# Designing an antibody against a copper A binding domain

The target was a cytochrome oxidase subunit II copper A binding domain-containing protein from Pseudomonadota.

Target sequence: MHRRTMIALLAGSALGAARLAAETPAEIRISAKKFEFHPNRVTVKAGQPVMLVLTSEDRIHGFKMPDLGVRTDIVPGQETRVALLPTKPGSFTFFCDVFCGGGHEDMDGTLIVAA

Starting antibody Fv: VH: QVQLVQSGAEVKKPGASVKVSCKASGYTSGFLATNWMRQAPGQGLEWMGWIDDAFDESTYADKFQGRVTFTLDTSISTAYMELSRLRSDDTAVYYCARMIIRSPGGKLRVIWGQGTLVTVSS VL: DVVMTQSPLSLPVTLGQPASISCRSSQSLLDKHKFNKLHWYLQKPGQSPQLLIYEENNRASGVPDRFSGSGSGTDFTLKISRVEAEDVGVYYCMQTLEEPYTFGQGTKLEIK

The predicted pose of the binder on its target:
């Protein structure tokens, strides 16, 4: 009787902790440097919460994904976090909108939202 | 407030060189490209090129290639433009401009220096 | 080089009335991401230029909503819905699609 009560109490606490962990958005890390994002192709599922974690290896870069209403700067020495809940399947281009020298126009990538 | 403060007006003879300074004041990050423009008296604006110290890189408009040099001294947040073999048609106000970190809300901000008049006359 | 052509070059306007400035480029200013790399500047008397509109239709920080930009490709327009005394100066369009970056000739707006 006492062992069942103790197990039930521990199971309740463990289930609570597991539930909190399951609600954390999946983190996707993207690093920026002159001429590229790494990775430059990212796949997520529609309806799945996502946290983009953006870093820079060299200087300030822009991160613009206009079809999802995202614009932020990526500042060296810190993480820039962007929460997303993409509901519509599709391909969404992101790119650097800060002048960073020759090849700026090719600094882009794609967020793929799968059904 | 971020400001770009340029060096004072200069009078030069043809064939001389001029070096214009552009100092950033206030809170700045160190990774901004500095563009240089000029404006002849009563005329429009002309882009001369840019410099970016993060990539050890400068670009010069073809018209100025071989006569202009951009440099940076990041320790004092100062950019320089040196134009050599001056001609009378180089008489202009010279401007530095910097694209700056966007304000909250994502709007673009571009800061220009006050301008430096360079007069080239015999 | 991309040639930028403004009209009119001189624009006298009555206070409180609308104003419109045209800018035409010698080639399309649309980049690979479908943004027009066309910007508008105002140079007030005795001052350095200040950014009004970037990428065709975005107001820069601190710019009143009476200023608006429109157009695409090669034809662009700056509009002021109601001209105020502080709007006096020379307006320039500028392209940043291809180096060298180039400006229009300027449009001098004056109160008549």
């Amino acid at each position: 009787m006492h062992r069942r009560t103790m197990i039930a109490l521990l199971a309740g606490s463990a289930l609570g902790a597991a539930r909190l962990a399951a609600e954390t958005p999946a983190e996707i890390r993207i690093s920026a440097k002159k001429f590229e994002f790494h990775p430059n192709r990212v796949t997520v599922k529609a309806g799945q919460p996502v946290m983009l974690v953006l870093t820079s290896e060299d200087r300030i870069h822009g991160f613009k994904m206009p079809d999802l209403g995202v614009r932020t700067d990526i500042v060296p020495g810190q993480e820039t976090r962007v929460a997303l809940l993409p509901t519509k399947p599709g391909s969404f281009t992101f790119f650097c909108d800060v002048f960073c020298g020759g090849g700026h126009e090719d600094m882009d990538g794609t967020l793929i939202v799968a059904a | 407030q971020v400001q770009l403060v340029q060096s004072g007006a200069e009078v030069k003879k043809p064939g001389a060189s001029v070096k214009v300074s552009c100092k950033a004041s206030g809170y700045t990050s160190g990774f901004l490209a500095t563009n240089w423009m000029r404006q002849a008296p009563g005329q429009g604006l002309e882009w001369m090129g840019w410099i970016d110290d993060a990539f050890d890189e400068s670009t010069y408009a073809d018209k100025f290639q071989g006569r202009v040099t951009f440099t940076l001294d990041t320790s004092i947040s100062t950019a320089y433009m040196e134009l050599s073999r001056l001609r009378s048609d180089d008489t202009a106000v010279y401007y530095c401009a910097r694209m700056i970190i966007r304000s909250p809300g994502g709007k673009l901000r571009v800061i220009w220096g006050q301008g430096t008049l360079v007069t080239v006359s015999s | 080089d991309v040639v930028m052509t403004q009209s009119p070059l001189s624009l006298p306007v009555t206070l409180g009335q609308p104003a419109s400035i045209s800018c035409r480029s010698s080639q399309s200013l649309l980049d690979k991401h479908k943004f027009n790399k066309l910007h508008w500047y105002l140079q007030k008397p005795g001052q350095s230029p200040q950014l009004l509109i970037y990428e065709e239709n975005n107001r820069a920080s601190g710019v009143p909503d009476r200023f608006s930009g429109s157009g695409s490709g090669t034809d662009f327009t700056l509009k002021i819905s109601r001209v105020e005394a502080e709007d006096v100066g020379v307006y320039y369009c500028m392209q940043t699609l291809e180096e060298p970056y180039t400006f229009g000739q300027g449009t001098k707006l004056e109160i008549k």

All structures and outcomes here were computed from models of the binding interface, not measured.

## CDR-H2 and the target's Lys34, Asp58 and Arg59

The first variant combined H:G30Y, H:A54Y and H:F55Y, and predicted binding improved. (H: and L: mark the antibody's heavy and light chains, each numbered sequentially; unprefixed residues are the target's.) In CDR-H2, H:Tyr54 reached Asp58 and Arg59, where alanine had met only Arg59. H:Tyr55 kept phenylalanine's packing against Lys34 and Asp58, trading its Arg59 contact for a hydrogen bond to Asp58. H:30, in CDR-H1, made no consistent contact either way. The added packing and hydrogen bond plausibly helped, and this became the current lead.

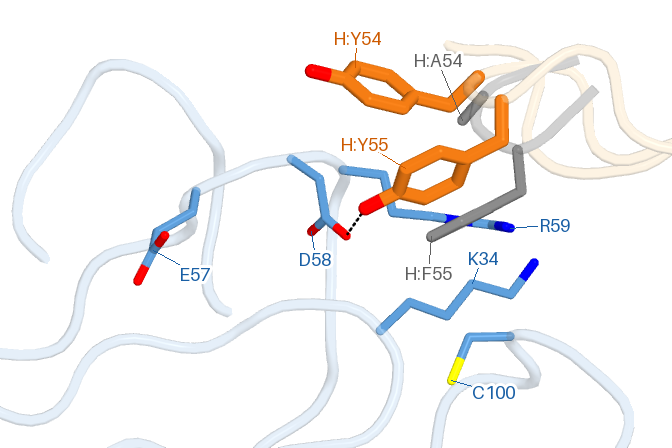
H:F55Y and H:A54Y near Lys34, Asp58 and Arg59, with old side chains gray, new ones orange and target residues blue. The close-ups each come from a single predicted structure, whose polar contacts are dashed; only those that persist from model to model count as bonds in the text.

Next came H:D52T, H:Y54R and H:Y55F, which sharply reduced predicted binding. No reliable pose emerged, so we can only reason from the lead. There, H:Asp52 formed salt bridges with Lys34 and Arg59. Removing its charge, adding arginine near Arg59 and deleting the H:Tyr55 hydroxyl could each have hurt.

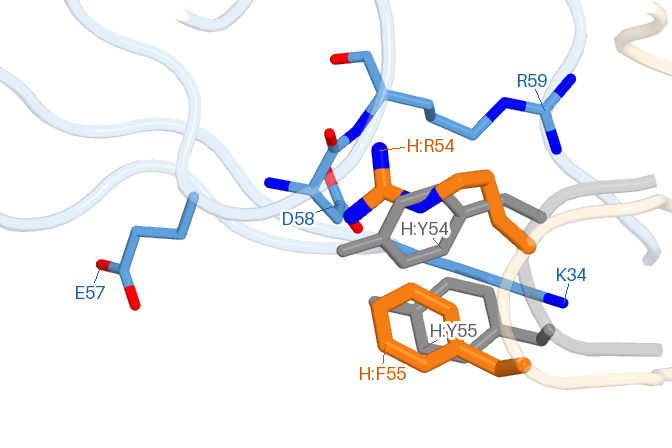
H:Y55F and H:Y54R overlaid on the lead's pose, near Lys34, Asp58 and Arg59.

With H:D52R and H:G105R, the antibody was expected to be a much weaker binder. Its position was again uncertain. H:Gly105, in CDR-H3, had only grazed Asp73, so the likelier suspect was a positive charge facing Lys34 and Arg59.

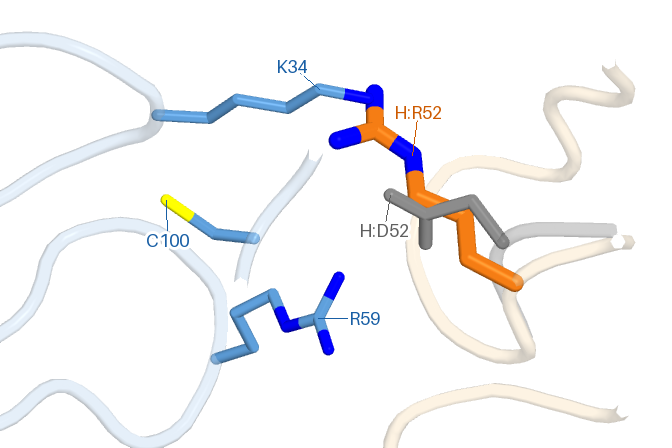
H:D52R overlaid on the lead's pose, near Lys34 and Arg59.

## CDR-H3 and the light chain

H:S103P, H:G106Y and L:T96V together improved predicted binding. In CDR-H3, H:Pro103 settled against Ile60 and Val75, where serine had made no lasting contact. H:Tyr106 lay against Arg71, whereas glycine had merely brushed Asp73. L:96, in CDR-L3, stayed disengaged. Covering more surface probably helped, and all three mutations were carried forward.

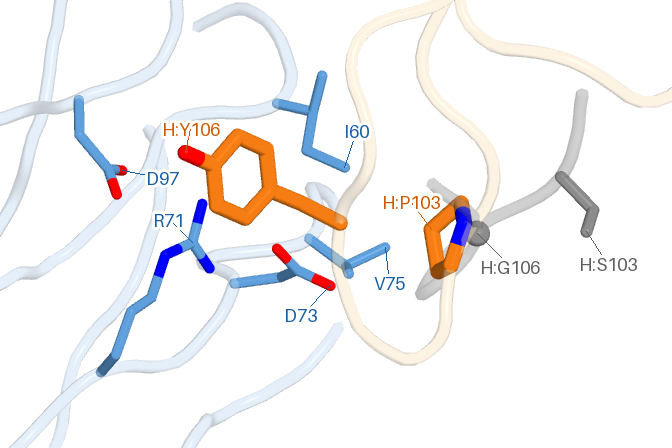
H:G106Y and H:S103P near Ile60, Arg71 and Val75, with the old binder overlaid on the new pose.

Adding H:I100Y and L:F35I gave what was expected to be a stronger binder, and it became the current lead. Why? The contacts didn't say. H:100 engaged nothing consistently before or after. In CDR-L1, L:Ile35 kept the Phe95 contact but lost Lys64, while L:Asp31 came near the similarly charged Glu105.

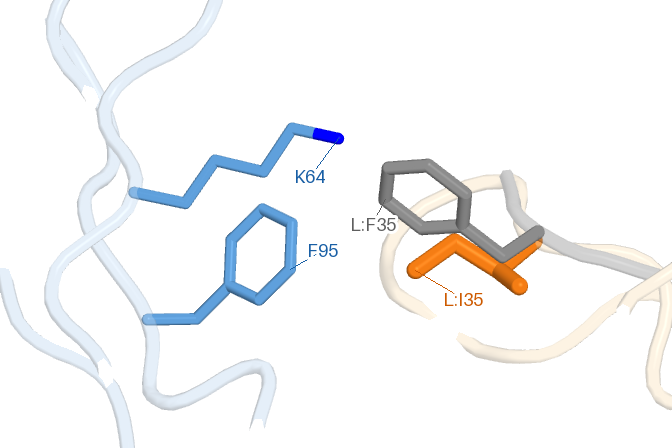
L:F35I beside Lys64 and Phe95.

Predicted binding fell steeply with H:P103M and L:D31Y, and the complex could not be modelled reliably. Tyrosine removed the like-charge pairing with Glu105, but perhaps it fitted poorly, or flexible methionine could not replace proline against Ile60.

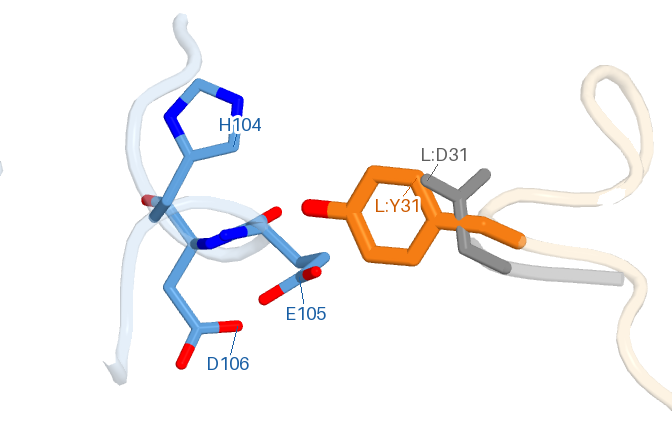
L:D31Y overlaid on the lead's pose, near His104, Glu105 and Asp106.

H:I101P with L:Y101R greatly reduced predicted binding. H:Ile101 had nestled against Ile60 and Val98; proline only skimmed Ile60, Asp73 and Val75. L:101 grazed Phe99 either way. The antibody shifted: H:Arg102 gained a backbone hydrogen bond with Asp73 but approached the positive Arg71. Meanwhile, H:Tyr30 lost a contact it had acquired with Ile60, and H:Leu32 lost Arg59 and Val98. The isoleucine may have been a hydrophobic anchor.

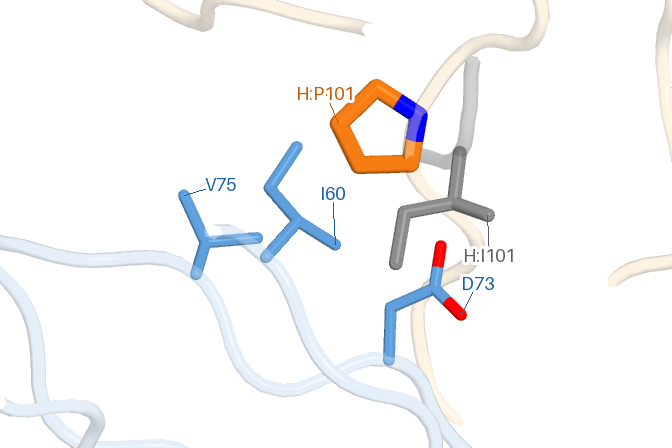
H:I101P near Ile60, Asp73 and Val75, with the old binder overlaid on the new pose.

The variant carrying H:P104R, H:G105H and L:I35D was expected to bind far more weakly. The backbone hydrogen bond to Asp73 passed from H:105 to H:104, and H:Pro103 left Ile60. L:Asp35 scarcely reached Phe95, a ring that presumably suited isoleucine better than a charge.

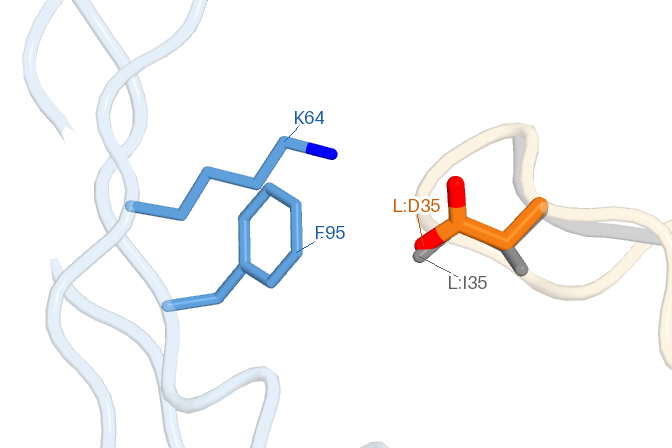
L:I35D beside Lys64 and Phe95.

## Around the target's Lys34, Arg59 and Arg71

H:Y54A and H:Y106R reduced predicted binding. Alanine kept Arg59 but gave up Asp58. H:Arg106 gained a salt bridge with Asp97, yet sat against the positive Arg71. Lost packing and repulsion may have outweighed the new bridge.

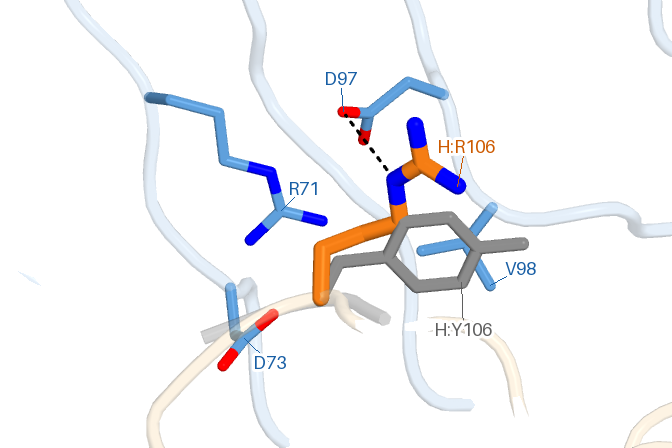
H:Y106R near Arg71 and Asp97.

For H:D52R, H:Y54F and H:Y100W, the prediction was a much weaker binder, without a dependable pose. H:Tyr54 had rested on Asp58 and Arg59, while H:Tyr100 had no steady partner. Suspicion again fell on reversing the H:Asp52 charge, though that was never tested alone.

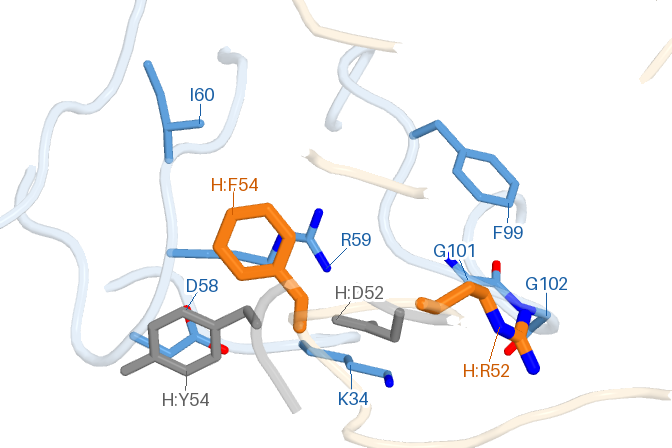
H:D52R and H:Y54F overlaid on the lead's pose, near Lys34, Asp58 and Arg59.

Then came H:Y55H, H:G105A and H:Y106R, and predicted binding dropped. All three sites loosened: histidine let go of Lys34 and Asp58, alanine lost glycine's backbone hydrogen bond to Asp73, and arginine hardly met Arg71. Perhaps that hydrogen bond needed a backbone shape that glycine adopts more easily.

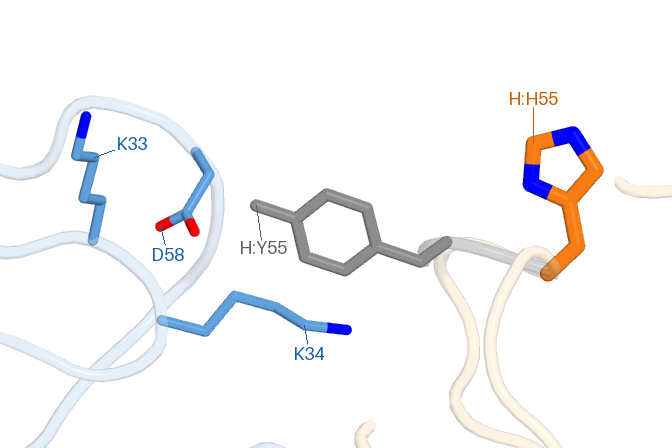
H:Y55H near Lys33, Lys34 and Asp58.

Pairing H:Y55R with H:G105K was expected to weaken binding. H:Arg55 lost the hydrogen bond to Asp58 and put a positive charge beside Lys34, probably at a cost. H:Lys105, despite its complementary charge, only brushed Asp73 and lost the backbone bond.

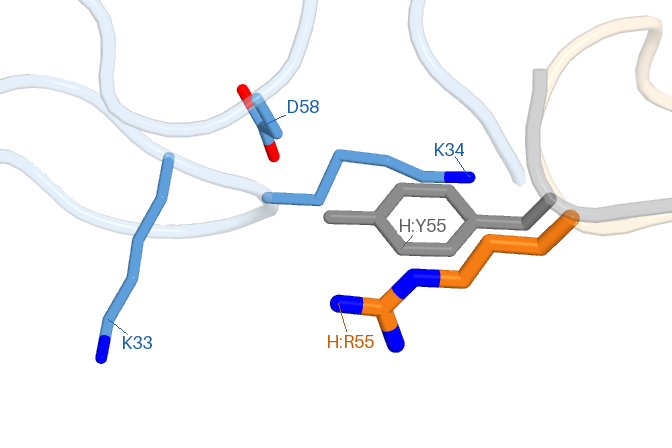
H:Y55R near Lys33, Lys34 and Asp58.

A large reduction in predicted binding followed H:Y54N and L:Y101L. Like alanine, H:Asn54 retained Arg59 but not Asp58. L:Leu101 lost tyrosine's faint contact with Phe99, and H:Leu32 lost its backbone hydrogen bond to Arg59. Either missing ring might have been responsible.

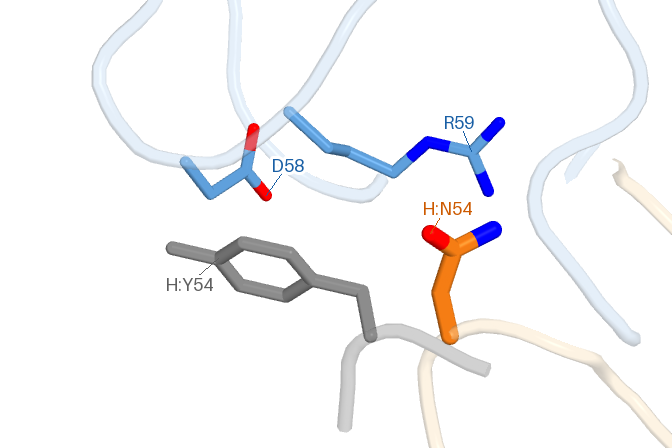
H:Y54N beside Asp58 and Arg59.

With H:Y55D and L:K37R, predicted binding improved. H:Asp55 exchanged tyrosine's Asp58 contacts for a salt bridge with Lys34, while L:37 still just grazed His104. Elsewhere, H:Trp50 reached Gly102, H:Glu57 hydrogen-bonded to that glycine's backbone, and H:Pro103 met Asp73, although H:Tyr106 left Arg71. Complementing Lys34's charge seemed the likeliest benefit, and both mutations joined the current lead.

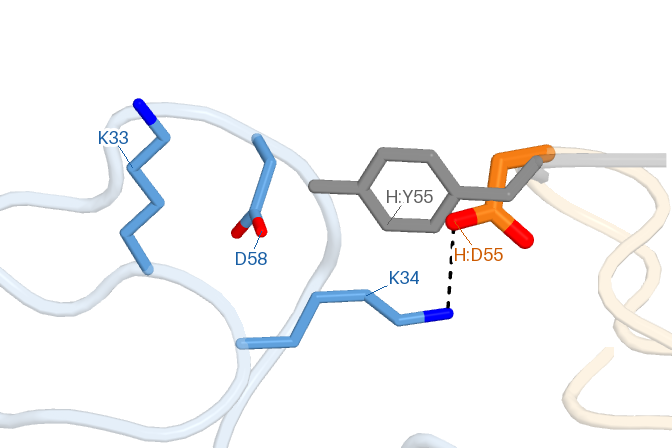
H:Y55D near Lys33, Lys34 and Asp58.

## The heavy-chain loops, from Asp73 to Lys34

H:Y54W, H:P103D and H:G105D were expected to make a far weaker binder. Tryptophan kept Arg59 and swapped Asp58 for Ile60 and Pro76. H:Asp103 replaced proline's packing with a negative charge near Asp73, and H:Asp105 lost the backbone bond. Contacts with Gly102 also vanished, as did H:Ile101's with Val98. Repulsion from Asp73 plausibly contributed.

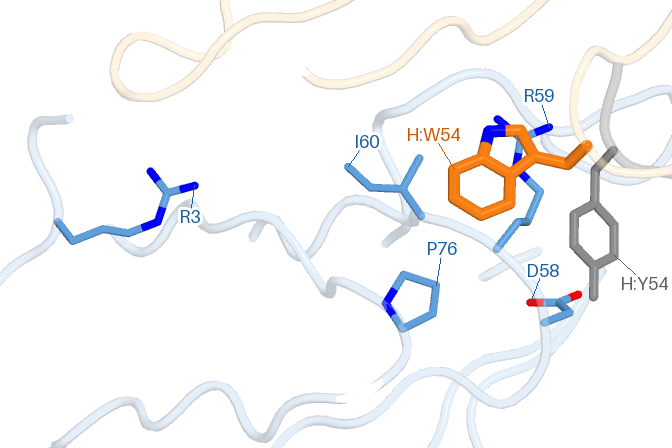
H:Y54W near Asp58, Arg59, Ile60 and Pro76.

Predicted binding was greatly reduced by H:P104T, H:Y106Q and H:V110I. Glutamine lost tyrosine's packing against Val98, threonine lost proline's light touch on Asp73, and H:110 remained uninvolved. Neighboring H:Pro103 also came away from Ile60 and Asp73, suggesting that the loop's shape had suffered.

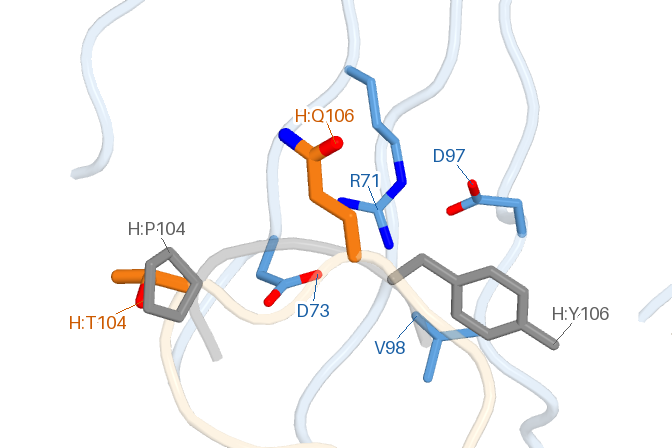
H:Y106Q and H:P104T near Arg71, Asp73 and Val98.

H:D52E plus H:D55I cut predicted binding sharply. Glutamate preserved both salt bridges, while isoleucine still touched Lys34 but could not pair with its charge, and H:Pro103 lost Asp73. The missing bridge may have mattered, though the longer acid at H:52 could also have strained the fit.

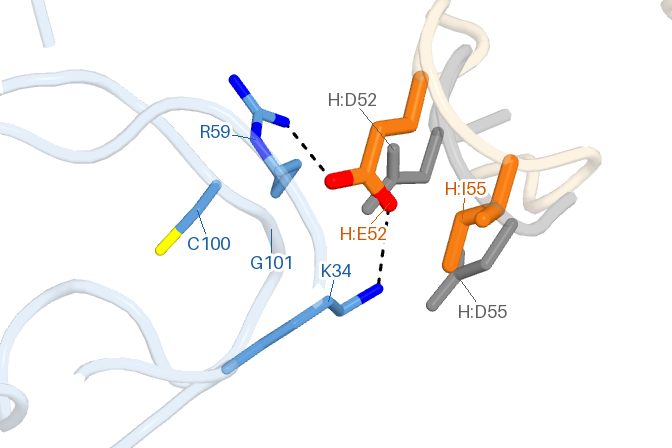
H:D52E and H:D55I near Lys34 and Arg59.

## The whole interface

The best design carried H:G30Y, H:A54Y, H:F55D, H:I100Y, H:S103P, H:G106Y, L:F35I, L:K37R and L:T96V, and was expected to be a far stronger binder than the starting antibody.

Final sequence: VH: QVQLVQSGAEVKKPGASVKVSCKASGYTSYFLATNWMRQAPGQGLEWMGWIDDYDDESTYADKFQGRVTFTLDTSISTAYMELSRLRSDDTAVYYCARMYIRPPGYKLRVIWGQGTLVTVSS VL: DVVMTQSPLSLPVTLGQPASISCRSSQSLLDKHKINRLHWYLQKPGQSPQLLIYEENNRASGVPDRFSGSGSGTDFTLKISRVEAEDVGVYYCMQVLEEPYTFGQGTKLEIK

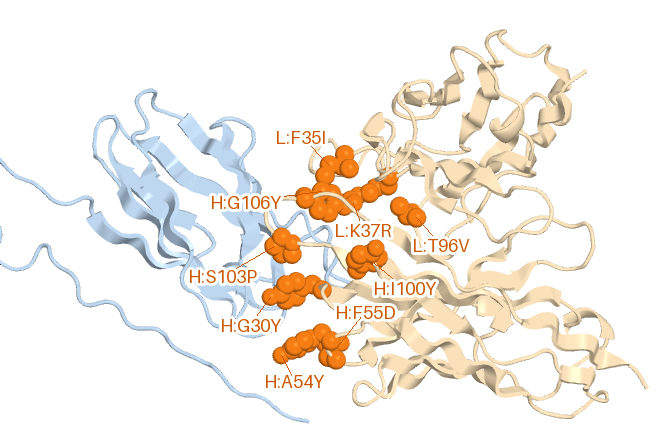
The final complex, with the target pale blue, the binder pale orange and side chains that differ from the start as orange spheres.

So what did this target want? Mutations always came in groups, so preferences at single positions remained inferences. Around Lys34 and Arg59, the predictions favored acids, namely H:Asp52, H:Asp55 and H:Glu57, with H:Tyr54 lying across Asp58 and Arg59.

Over Ile60, Val98 and Phe99, they favored nonpolar and aromatic side chains: H:Ile101, H:Pro103 and H:Tyr106, supported by H:Tyr30 and the unchanged H:Leu32, H:Ala33, H:Trp50 and H:Met99. Beside Asp73, they favored keeping H:Pro104 and the hydrogen-bonding backbone of H:Gly105. On the light chain, hydrophobic L:Ile35 covered Phe95, while L:Lys32 paired with Asp106 and Asp108, and L:His33 hydrogen-bonded to Asp108; those two were never varied.

The predictions argued against positive charges facing Lys34, Arg59 or Arg71, acids facing Asp73 or Phe95, and giving up the tyrosines at H:54 and H:106.